The site on this cupin type-2 domain-containing protein from Eubacteriales posed a problem of mixed chemistry. Phenylalanine rings lay among acidic side chains, histidines and exposed loop backbone, so a binder had to cover nonpolar surface while giving the neighbouring polar groups hydrogen-bond partners.

Target sequence: MEIVNFLRQPAQIESVHGGEGLCRNCRVLGPESFDTPVRFLYYTVLPSGASFGEHTHGDDNEVYLVLEGSGLYSMNGEAASVEAGDVLINKPFAFHFLKNTGDSEMRVLVFEVYNR

Starting antibody Fv: VH: QVQLPESGPRLVKPSETLSLTCSVSGESINTSSRYLTWIRQHPGKGLEWIGNIISIGFANYSPSLKTRLTISIDTSKNQFYLRLNSATAADTAVYYCARLGKVRLSEDLYRKAMDVWGQGTTVTVSS VL: DIVMTQSPLSLPVTPGEPASISCRSSQSLELSKGYAQVDWYLQKPGQSPQLLIYLGSNRLSGVPDRFSGSGSGTYFTLKISRVEAEDVGVYYCMQFLESPFTFGQGTKVEIK

Predicted starting complex, target first:
């Protein structure tokens, strides 16, 4: 049985994918915690104006779960406003970014499922 | 056919603003799938990505230029713009616009790539 | 920033012979299942760059099959199986993994 409290895990203060500002970025679980092709689980806190920089992945889905706050999300040049409760799915090879456009912290869980 | 001719002044004085236009023909830039990039090429040197713009007019900038750079759109004119403030001799280059279009990987799988480029416009920053 | 380093920077070739250009990245561009976030461009004399190869090994429609791309991790190769006179110009690799997207220095291919 593996139980991890992501609110109690150490975080790095860093730029995420070359984005604006510095985020509290916590790698909660790595691939060693999964028996199926889940690459990781991250918890990230974006201060106001901070962003995940524009980037892509491979033949995988990356899921953002917005726990708190609001922002601007883009996938392959399409954009939408997002808010707490939104589940965002980064499609295979899609270029994407997420920016906190609100006045408070944005809190996001991130995980990625890959193909073998 | 989609074409992306660039235009603007060929000579810019130091400290002034470098302003360029990318005129899009053969498709509309008001669709949500349009994704436009500016690239420059310094004399006798390689290519440098300088920024892009997404469908709602939000722009991403190279960190080295972001304090001086503005990329914008005017969908009514089907045009994208580049404005680089406080120009110096280091900004002398050929400037290209390019689009991020879909390229096929399989029947159901696509990726974006810079598949169409403009012809380039030369800008010299000199007194 | 991811640094892309090309080799050689100059490549004189004899028509009909093979040519090979390498590109190294400062960090892995390999994705699971061997996809690589590397695109290759050719800039013919007096022209703008044109896309040849995307995602490591995929030829853009209309690119001759004498061009092929391969590689994994941090090392990538563009090969021309039989060089033709129209293949002269400067070849660039580019990482397309994360912003700022960056190019190699270019490899000038010319007929000797």
């Amino acid at each position: 049985m593996e139980i991890v409290n992501f609110l109690r895990q150490p975080a790095q203060i860093e730029s995420v994918h070359g984005g604006e500002g510095l985020c509290r970025n916590c790698r909660v679980l790595g691939p060693e915690s999964f028996d199926t092709p889940v690459r990781f689980l991250y918890y990230t806190v974006l201060p106001s104006g901070a962003s995940f920089g524009e980037h892509t992945h491979g033949d995988d889905n990356e899921v953002y779960l917005v726990l708190e706050g609001s922002g601007l999300y883009s996938m392959n040049g399409e954009a939408a406003s997002v808010e707490a409760g939104d589940v965002l799915i980064n499609k295979p090879f899609a270029f994407h970014f997420l920016k906190n456009t609100g006045d408070s912290e944005m809190r996001v869980l991130v995980f990625e499922v890959y193909n073998r | 056919q989609v074409q992306l001719p660039e235009s603007g002044p060929r000579l810019v004085k130091p400290s002034e603003t470098l302003s360029l236009t990318c005129s899009v023909s053969g498709e509309s830039i008001n669709t949500s799938s349009r994704y436009l990039t500016w690239i420059r090429q310094h004399p006798g040197k390689g290519l440098e990505w300088i920024g892009n713009i997404i469908s709602i007019g939000f722009a991403n900038y190279s960190p080295s230029l972001k304090t001086r750079l503005t990329i914008s759109i005017d969908t009514s004119k089907n045009q994208f713009y580049l404005r680089l403030n406080s120009a110096t001799a280091a900004d002398t280059a050929v400037y290209y616009c390019a689009r991020l279009g879909k390229v096929r990987l399989s029947e159901d799988l696509y990726r974006k790539a810079m598949d169409v480029w403009g012809q380039g416009t030369t800008v010299t920053v000199s007194s | 920033d991811i640094v892309m380093t090309q080799s050689p920077l100059s490549l004189p070739v004899t028509p009909g012979e093979p040519a090979s250009i390498s590109c190294r990245s400062s960090q892995s561009l390999e994705l699971s299942k061997g996809y690589a976030q590397v695109d290759w461009y050719l800039q013919k004399p007096g022209q703008s760059p044109q896309l040849l190869i995307y995602l490591g090994s995929n030829r853009l429609s209309g690119v001759p099959d004498r061009f092929s791309g391969s590689g994994s991790g941090t090392y990538f190769t563009l090969k021309i199986s039989r060089v033709e006179a129209e293949d002269v110009g400067v070849y660039y690799c580019m990482q397309f993994l994360e912003s700022p997207f960056t190019f190699g220095q270019g490899t000038k291919v010319e007929i000797k």

Residues are numbered sequentially along each chain, with binder residues marked VH or VL. In the starting design, CDR-H2 lay against the target strands bearing Leu72 and Phe97, CDR-H3 reached target Phe93 and Phe95, and VL followed the target loop from Glu54 to His57. All structures and changes in binding were computed, not measured. Each variant was made from, and compared with, the best design so far, called the baseline.

## Variant 1: VH F58A

The mutation was VH F58A, and the predicted verdict was destabilizing for binding. The phenylalanine had rested against target Leu72, Phe97 and Lys99, whereas alanine only grazed Leu72. VH Ile54 also lost target Gly77, and VH Ile56 lost target Leu72 and Ala79. The ring probably both covered this largely nonpolar patch and helped seat the rest of CDR-H2.

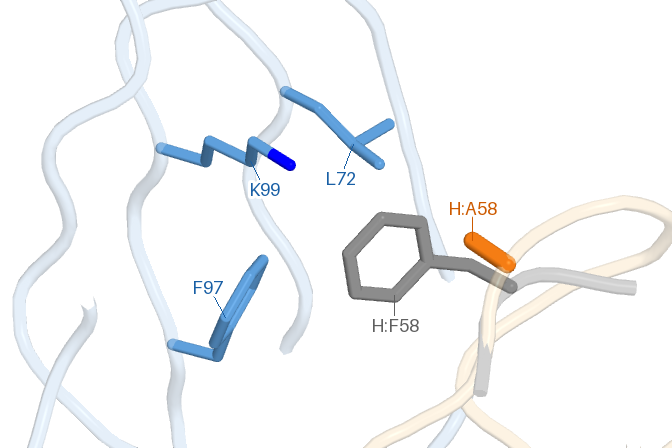
VH F58A beside target Leu72, Phe97 and Lys99, with the old side chain in gray, the new one in orange and target residues in blue. Only one of the repeated predictions is pictured each time, with dashes for its possible hydrogen bonds; the text follows the consensus of the predictions, so the two can differ.

## Variant 2: VH N52Y and VL F96T

After VH N52Y and VL F96T, predicted affinity was far lower. In the baseline, VH Asn52 hydrogen-bonded to target Glu54, and VL Phe96 lay against target Phe95. The variant could not be placed reliably on the target. Crowding near the glutamate and loss of aromatic contact were both plausible causes, but could not be separated.

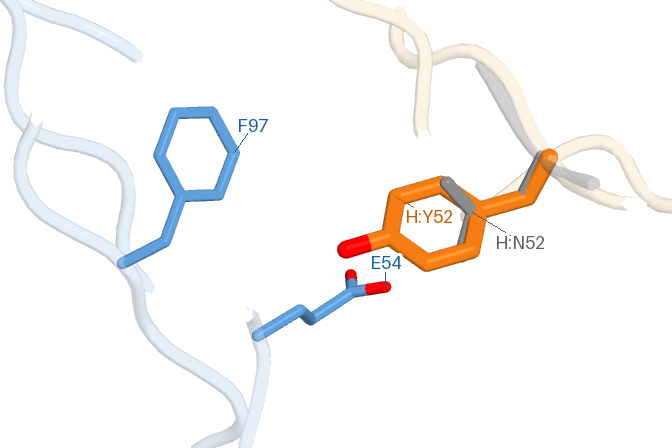
VH N52Y near target Glu54 and Phe97, with the variant laid onto the baseline pose.

## Variant 3: VH N52I

What VH N52I produced was far weaker predicted binding. No dependable model of the complex emerged. Isoleucine is close to asparagine in size, but it is branched and cannot donate a side-chain hydrogen bond, which suggested that target Glu54 needed a polar partner here.

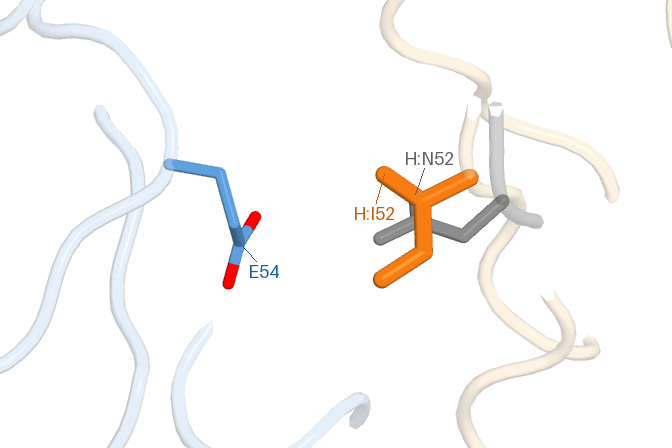
VH N52I beside target Glu54.

## Variant 4: VH S32G

Following VH S32G, the target was expected to be bound less well than by the baseline. Neither serine nor glycine made lasting contact with the target from this CDR-H1 position, although VH Ile56 lost its contact with target Leu72. Glycine may have loosened the loop, but direct contacts did not explain the result.

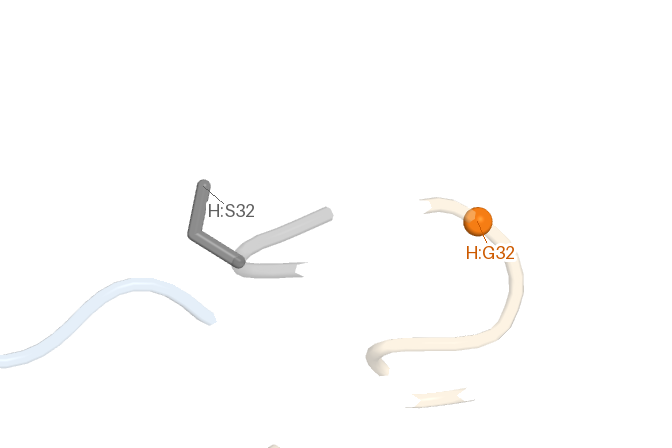
VH S32G with the old binder laid onto the new pose and no target residue close enough to draw.

## Variant 5: VH S55Y

Predicted affinity following VH S55Y was roughly maintained. The CDR-H2 serine had hydrogen-bonded to the backbone of target Gly77, while tyrosine instead leaned on target Gly77 and Glu78. Added surface contact may have offset the lost hydrogen bonding. The mutation was not carried forward.

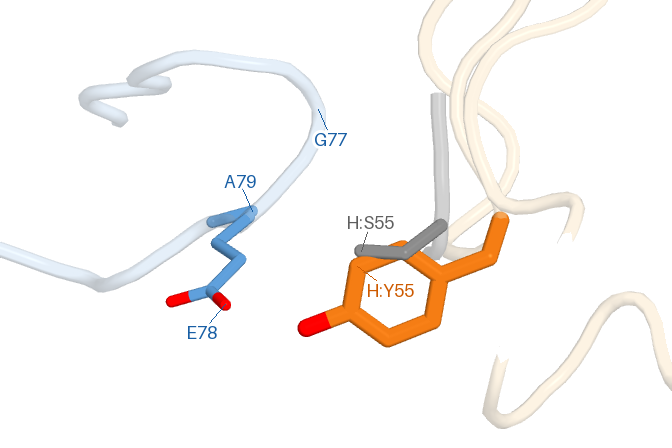
VH S55Y beside target Gly77, Glu78 and Ala79.

## Variant 6: VH F58H and VL F96T

For VH F58H with VL F96T, the computed verdict was strongly destabilizing. The VH ring had covered target Leu72, Phe97 and Lys99, and the VL ring had met target Phe95. With both made more polar, the binding arrangement became uncertain. Reduced hydrophobic contact was a likely cause, though neither mutation was tested alone.

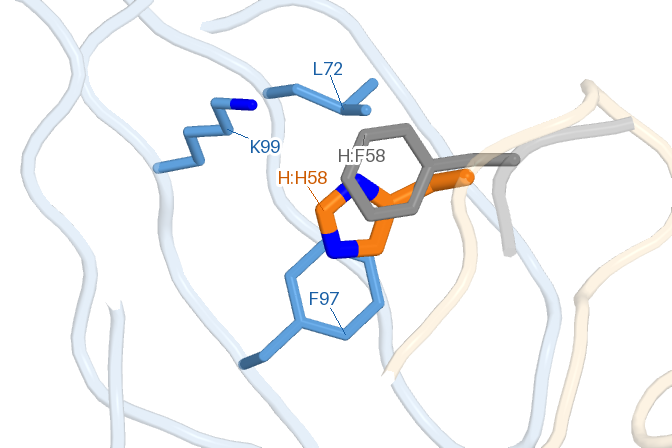
VH F58H beside target Leu72, Phe97 and Lys99.

## Variant 7: VH N52K

After VH N52K, modelled affinity was much lower. Lysine might in principle have replaced the hydrogen bond to target Glu54 with a salt bridge, yet no trustworthy bound structure was found. Taken with the isoleucine and tyrosine variants, this suggested that the position needed a compact polar group, and that opposite charge was not enough.

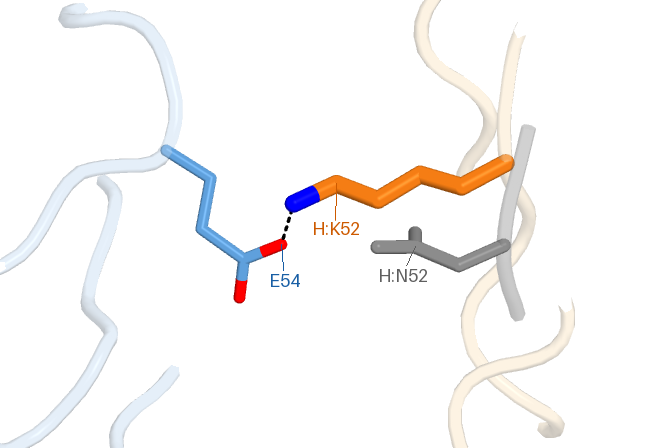
VH N52K beside target Glu54.

## Variant 8: VL S99F and VL F101I

Together, VL S99F and F101I produced far weaker predicted binding. VL Ser99 had formed a main-chain hydrogen bond with target Glu54, and VL Phe101 had touched target Glu54 and Phe95. The new contacts could not be assigned with confidence. A bulky ring in place of serine may have displaced CDR-L3, but the branched isoleucine could also have contributed.

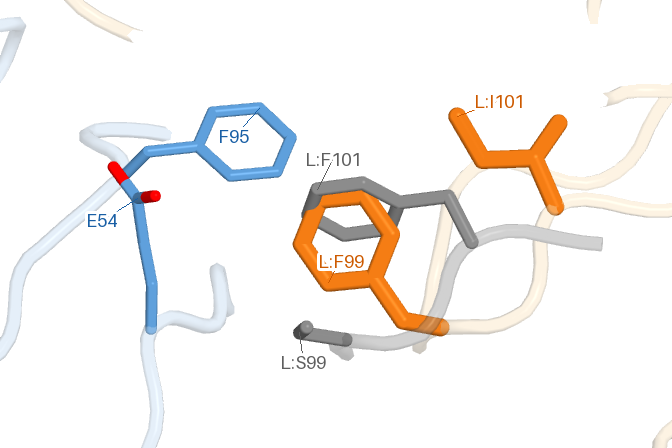
VL S99F and F101I beside target Glu54 and Phe95.

## Variant 9: VL F101L

Following VL F101L, the target was predicted to be bound better, and this variant became the baseline. Leucine gave up the ring's contact with target Glu54 and only brushed target Phe95, while VL Ser99 gained a hydrogen bond to that glutamate. Elsewhere, VH Lys112 lost contact with target Phe95, and VL Glu98 lost its hydrogen bond to target His17. The smaller side chain may have let the polar groups around target Glu54 settle well enough to outweigh these losses.

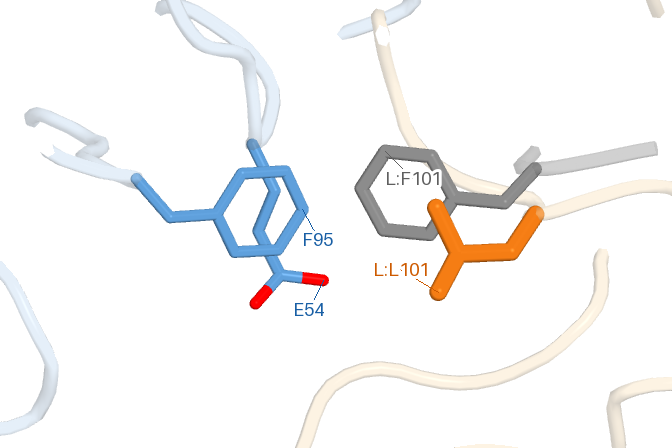
VL F101L beside target Glu54 and Phe95.

## Variant 10: VH K112L

Computed affinity following VH K112L increased, and the mutation joined the baseline. Both lysine and leucine lay against target Asn76 from this CDR-H3 position, so no new contact explained the gain. One possibility was that leucine offered similar nonpolar surface without the cost of partly burying a charge.

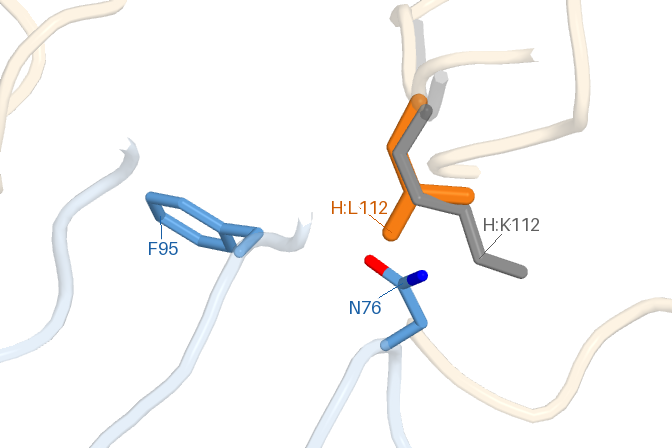
VH K112L beside target Asn76 and Phe95.

## Variant 11: VH N60T and VH L105F

The mutations were VH N60T and L105F, and the predicted verdict was stabilizing, so both were carried forward. In the baseline, VH Asn60 had come to hydrogen-bond with target Glu54 as well as touch it, and threonine did the same. VH Phe105, like the leucine before it, met target Phe93. With the partners unchanged, the gain may have come from a more constrained polar side chain, from ring-to-ring contact, or from both.

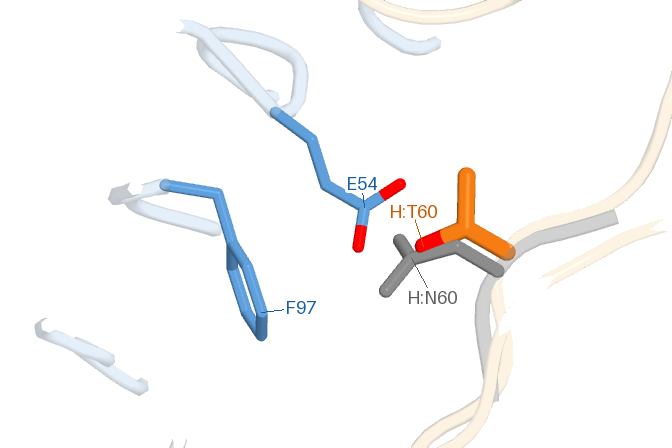
VH N60T beside target Glu54 and Phe97.

## Variant 12: VL Y35A

After VL Y35A, predicted affinity was about the same, and the baseline stood. The CDR-L1 tyrosine had contacted target Asp59 and Phe93, whereas alanine only skimmed target His57, Gly58 and Phe93. VL Ser32 also lost its contacts with target Gly58 and Asp59, including a hydrogen bond. These interactions apparently contributed little on balance.

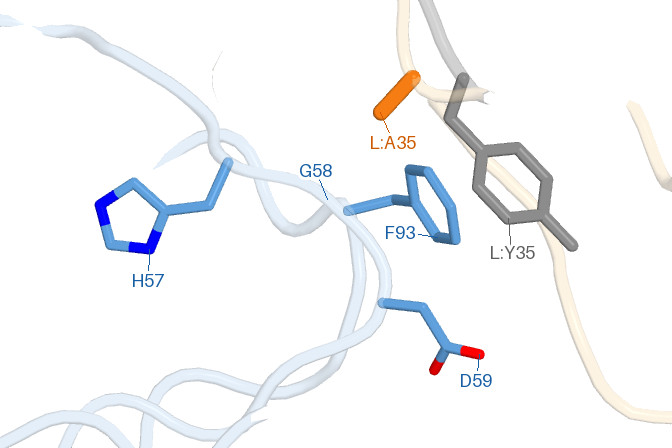
VL Y35A beside target His57, Gly58, Asp59 and Phe93.

## Variant 13: VH L109K

VH L109K produced essentially unaltered binding in the prediction and was not kept. Leucine's contact with target Pro92 gave way to a salt bridge between lysine and target Asp59. Charged groups must shed water to pair, so the new bridge may have been worth no more than the nonpolar contact it replaced.

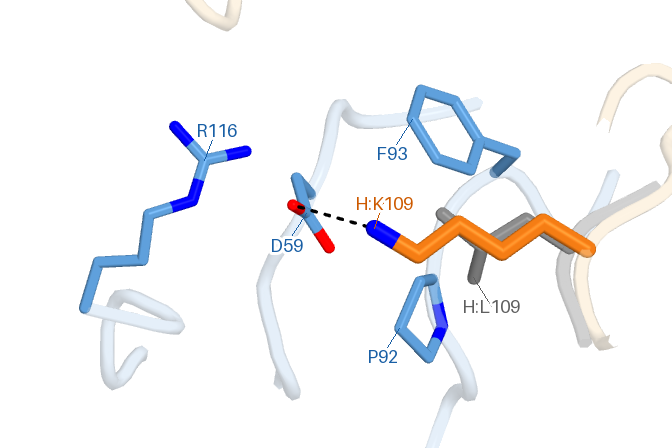
VH L109K with target Asp59, Pro92, Phe93 and Arg116.

## Variant 14: VL L31W and VL S32N

Following VL L31W and S32N, the target was expected to be bound about as well as by the baseline, which was retained. VL Leu31 had touched target His57 and hydrogen-bonded through its backbone to target Arg39. Tryptophan lost that bond but spread across target His17, Arg39, Phe40, His57 and Glu112, hydrogen-bonding to the last. VL Asn32 kept serine's contact with target Gly58 but lost those with Asp59. Gains and losses may have cancelled, or this part of CDR-L1 may have mattered little.

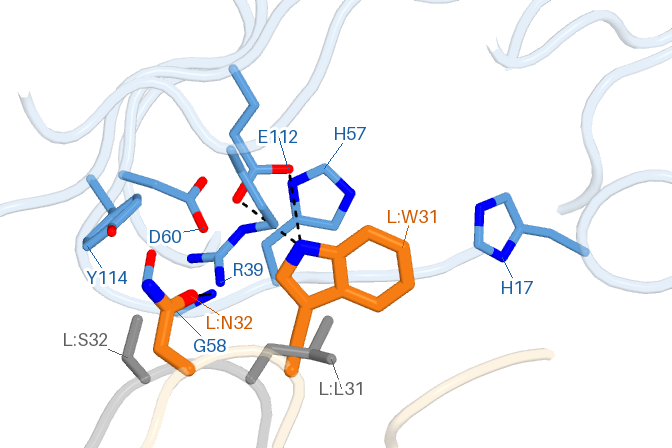
VL L31W and S32N among target residues including His17, Arg39, His57, Gly58 and Glu112.

## Variant 15: VL L97M

Modelled affinity following VL L97M stayed near that of the baseline, and leucine was kept. Both residues made the same main-chain hydrogen bond with target Thr56, which probably explained the tolerance. Elsewhere, VH Arg34 gained a salt bridge to target Glu78 and VL Tyr35 lost contact with target Asp59, with no clear net effect.

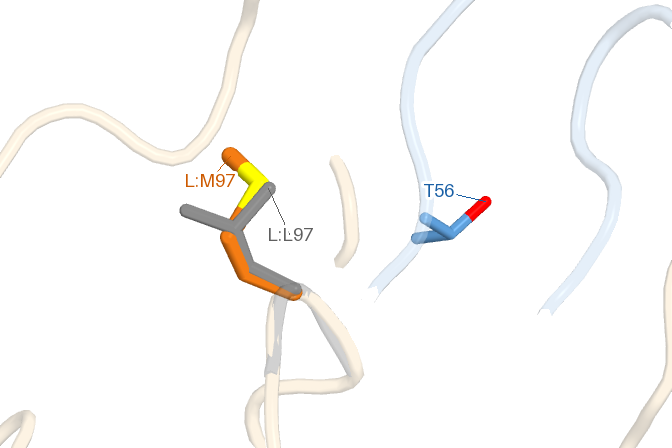
VL L97M beside target Thr56.

## Variant 16: VH Y35A

For VH Y35A, the predicted verdict was strongly destabilizing. This CDR-H1 tyrosine had hydrogen-bonded to target Glu54 while nestling among target Glu54, Asn76, Gly77 and Phe95. Alanine made no persistent contact. Other contacts shifted, with VH Tyr110 settling against target Asn76, VH Leu112 reaching target Phe95 and VL Glu98 no longer resting on target His17. The gains evidently could not replace a side chain that served both the carboxylate and the nearby ring.

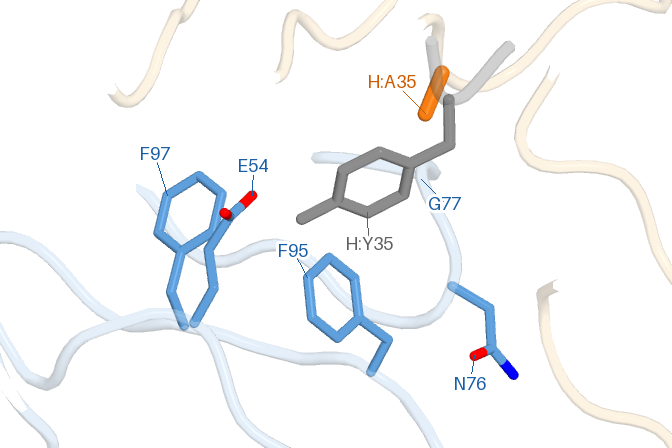
VH Y35A with target Glu54, Asn76, Gly77, Phe95 and Phe97.

## Variant 17: VL Y35R and VL F96Y

After VL Y35R and F96Y, predicted affinity was lower. Arginine kept the contact with target Phe93 but, despite its charge, lost the one with target Asp59, and VL Ser32 also ceased to lie against that aspartate. VL Tyr96 still met target Phe95, and VH Arg34 gained a salt bridge to target Glu78. Since alanine had been tolerated at VL position 35, losing that ring seemed an insufficient explanation. The arginine itself or the added hydroxyl at VL position 96 may have been poorly accommodated.

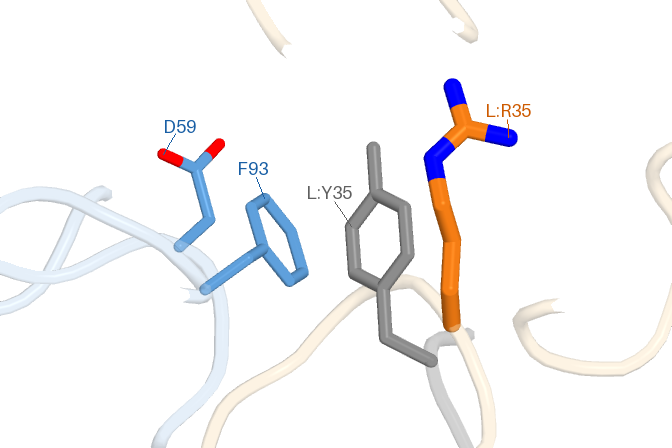
VL Y35R beside target Asp59 and Phe93.

## The resulting design

The best design was variant 11, carrying VL F101L with VH N60T, L105F and K112L. It was predicted to bind far better than the starting design, and its interface was modelled with confidence.

Final sequence: VH: QVQLPESGPRLVKPSETLSLTCSVSGESINTSSRYLTWIRQHPGKGLEWIGNIISIGFATYSPSLKTRLTISIDTSKNQFYLRLNSATAADTAVYYCARLGKVRFSEDLYRLAMDVWGQGTTVTVSS VL: DIVMTQSPLSLPVTPGEPASISCRSSQSLELSKGYAQVDWYLQKPGQSPQLLIYLGSNRLSGVPDRFSGSGSGTYFTLKISRVEAEDVGVYYCMQFLESPLTFGQGTKVEIK

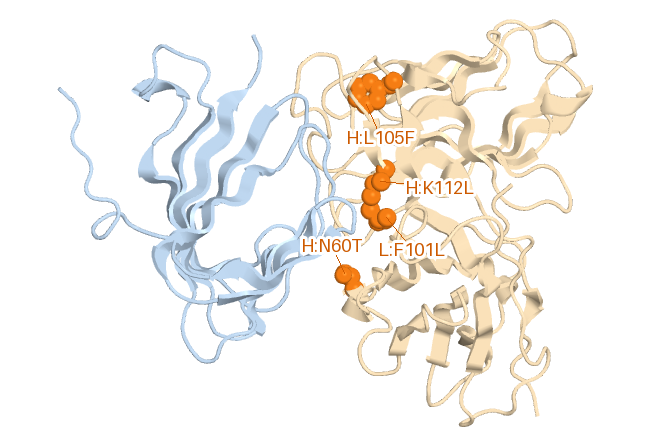
The whole final complex, with the target in pale blue, the binder in pale orange and side chains that differ from the start as orange spheres.

## What this target wanted from a binder

The predictions favored closely fitted, neutral hydrogen-bond partners around target Glu54: tyrosine at VH 35, asparagine at VH 52, and small polar residues such as threonine at VH 60 and serine at VL 99. The evidence was firmest for the first two, where single mutations were very costly. Nearby, leucine was preferred to phenylalanine at VL 101, and to lysine at VH 112 beside target Asn76.

They also favored hydrophobic cover for the target's rings, most clearly phenylalanine at VH 58 over target Leu72 and Phe97. Phenylalanines at VL 96 and VH 105, facing target Phe95 and Phe93 respectively, fitted the same pattern, though these positions were changed only in paired mutations. VL 97 and 99 supplied main-chain pairing with target Thr56 and Glu54.

The changes to avoid were truncating VH Tyr35 or Phe58, placing a nonpolar or long charged residue at VH 52, and introducing glycine at VH 32. Combinations that added bulk at VH 52 or VL 99, or polarity at VL 96, also fared poorly. VH 55 and 109, VL 97 and parts of CDR-L1 tolerated some change, but extra contacts or a new salt bridge there brought no clear gain in predicted affinity.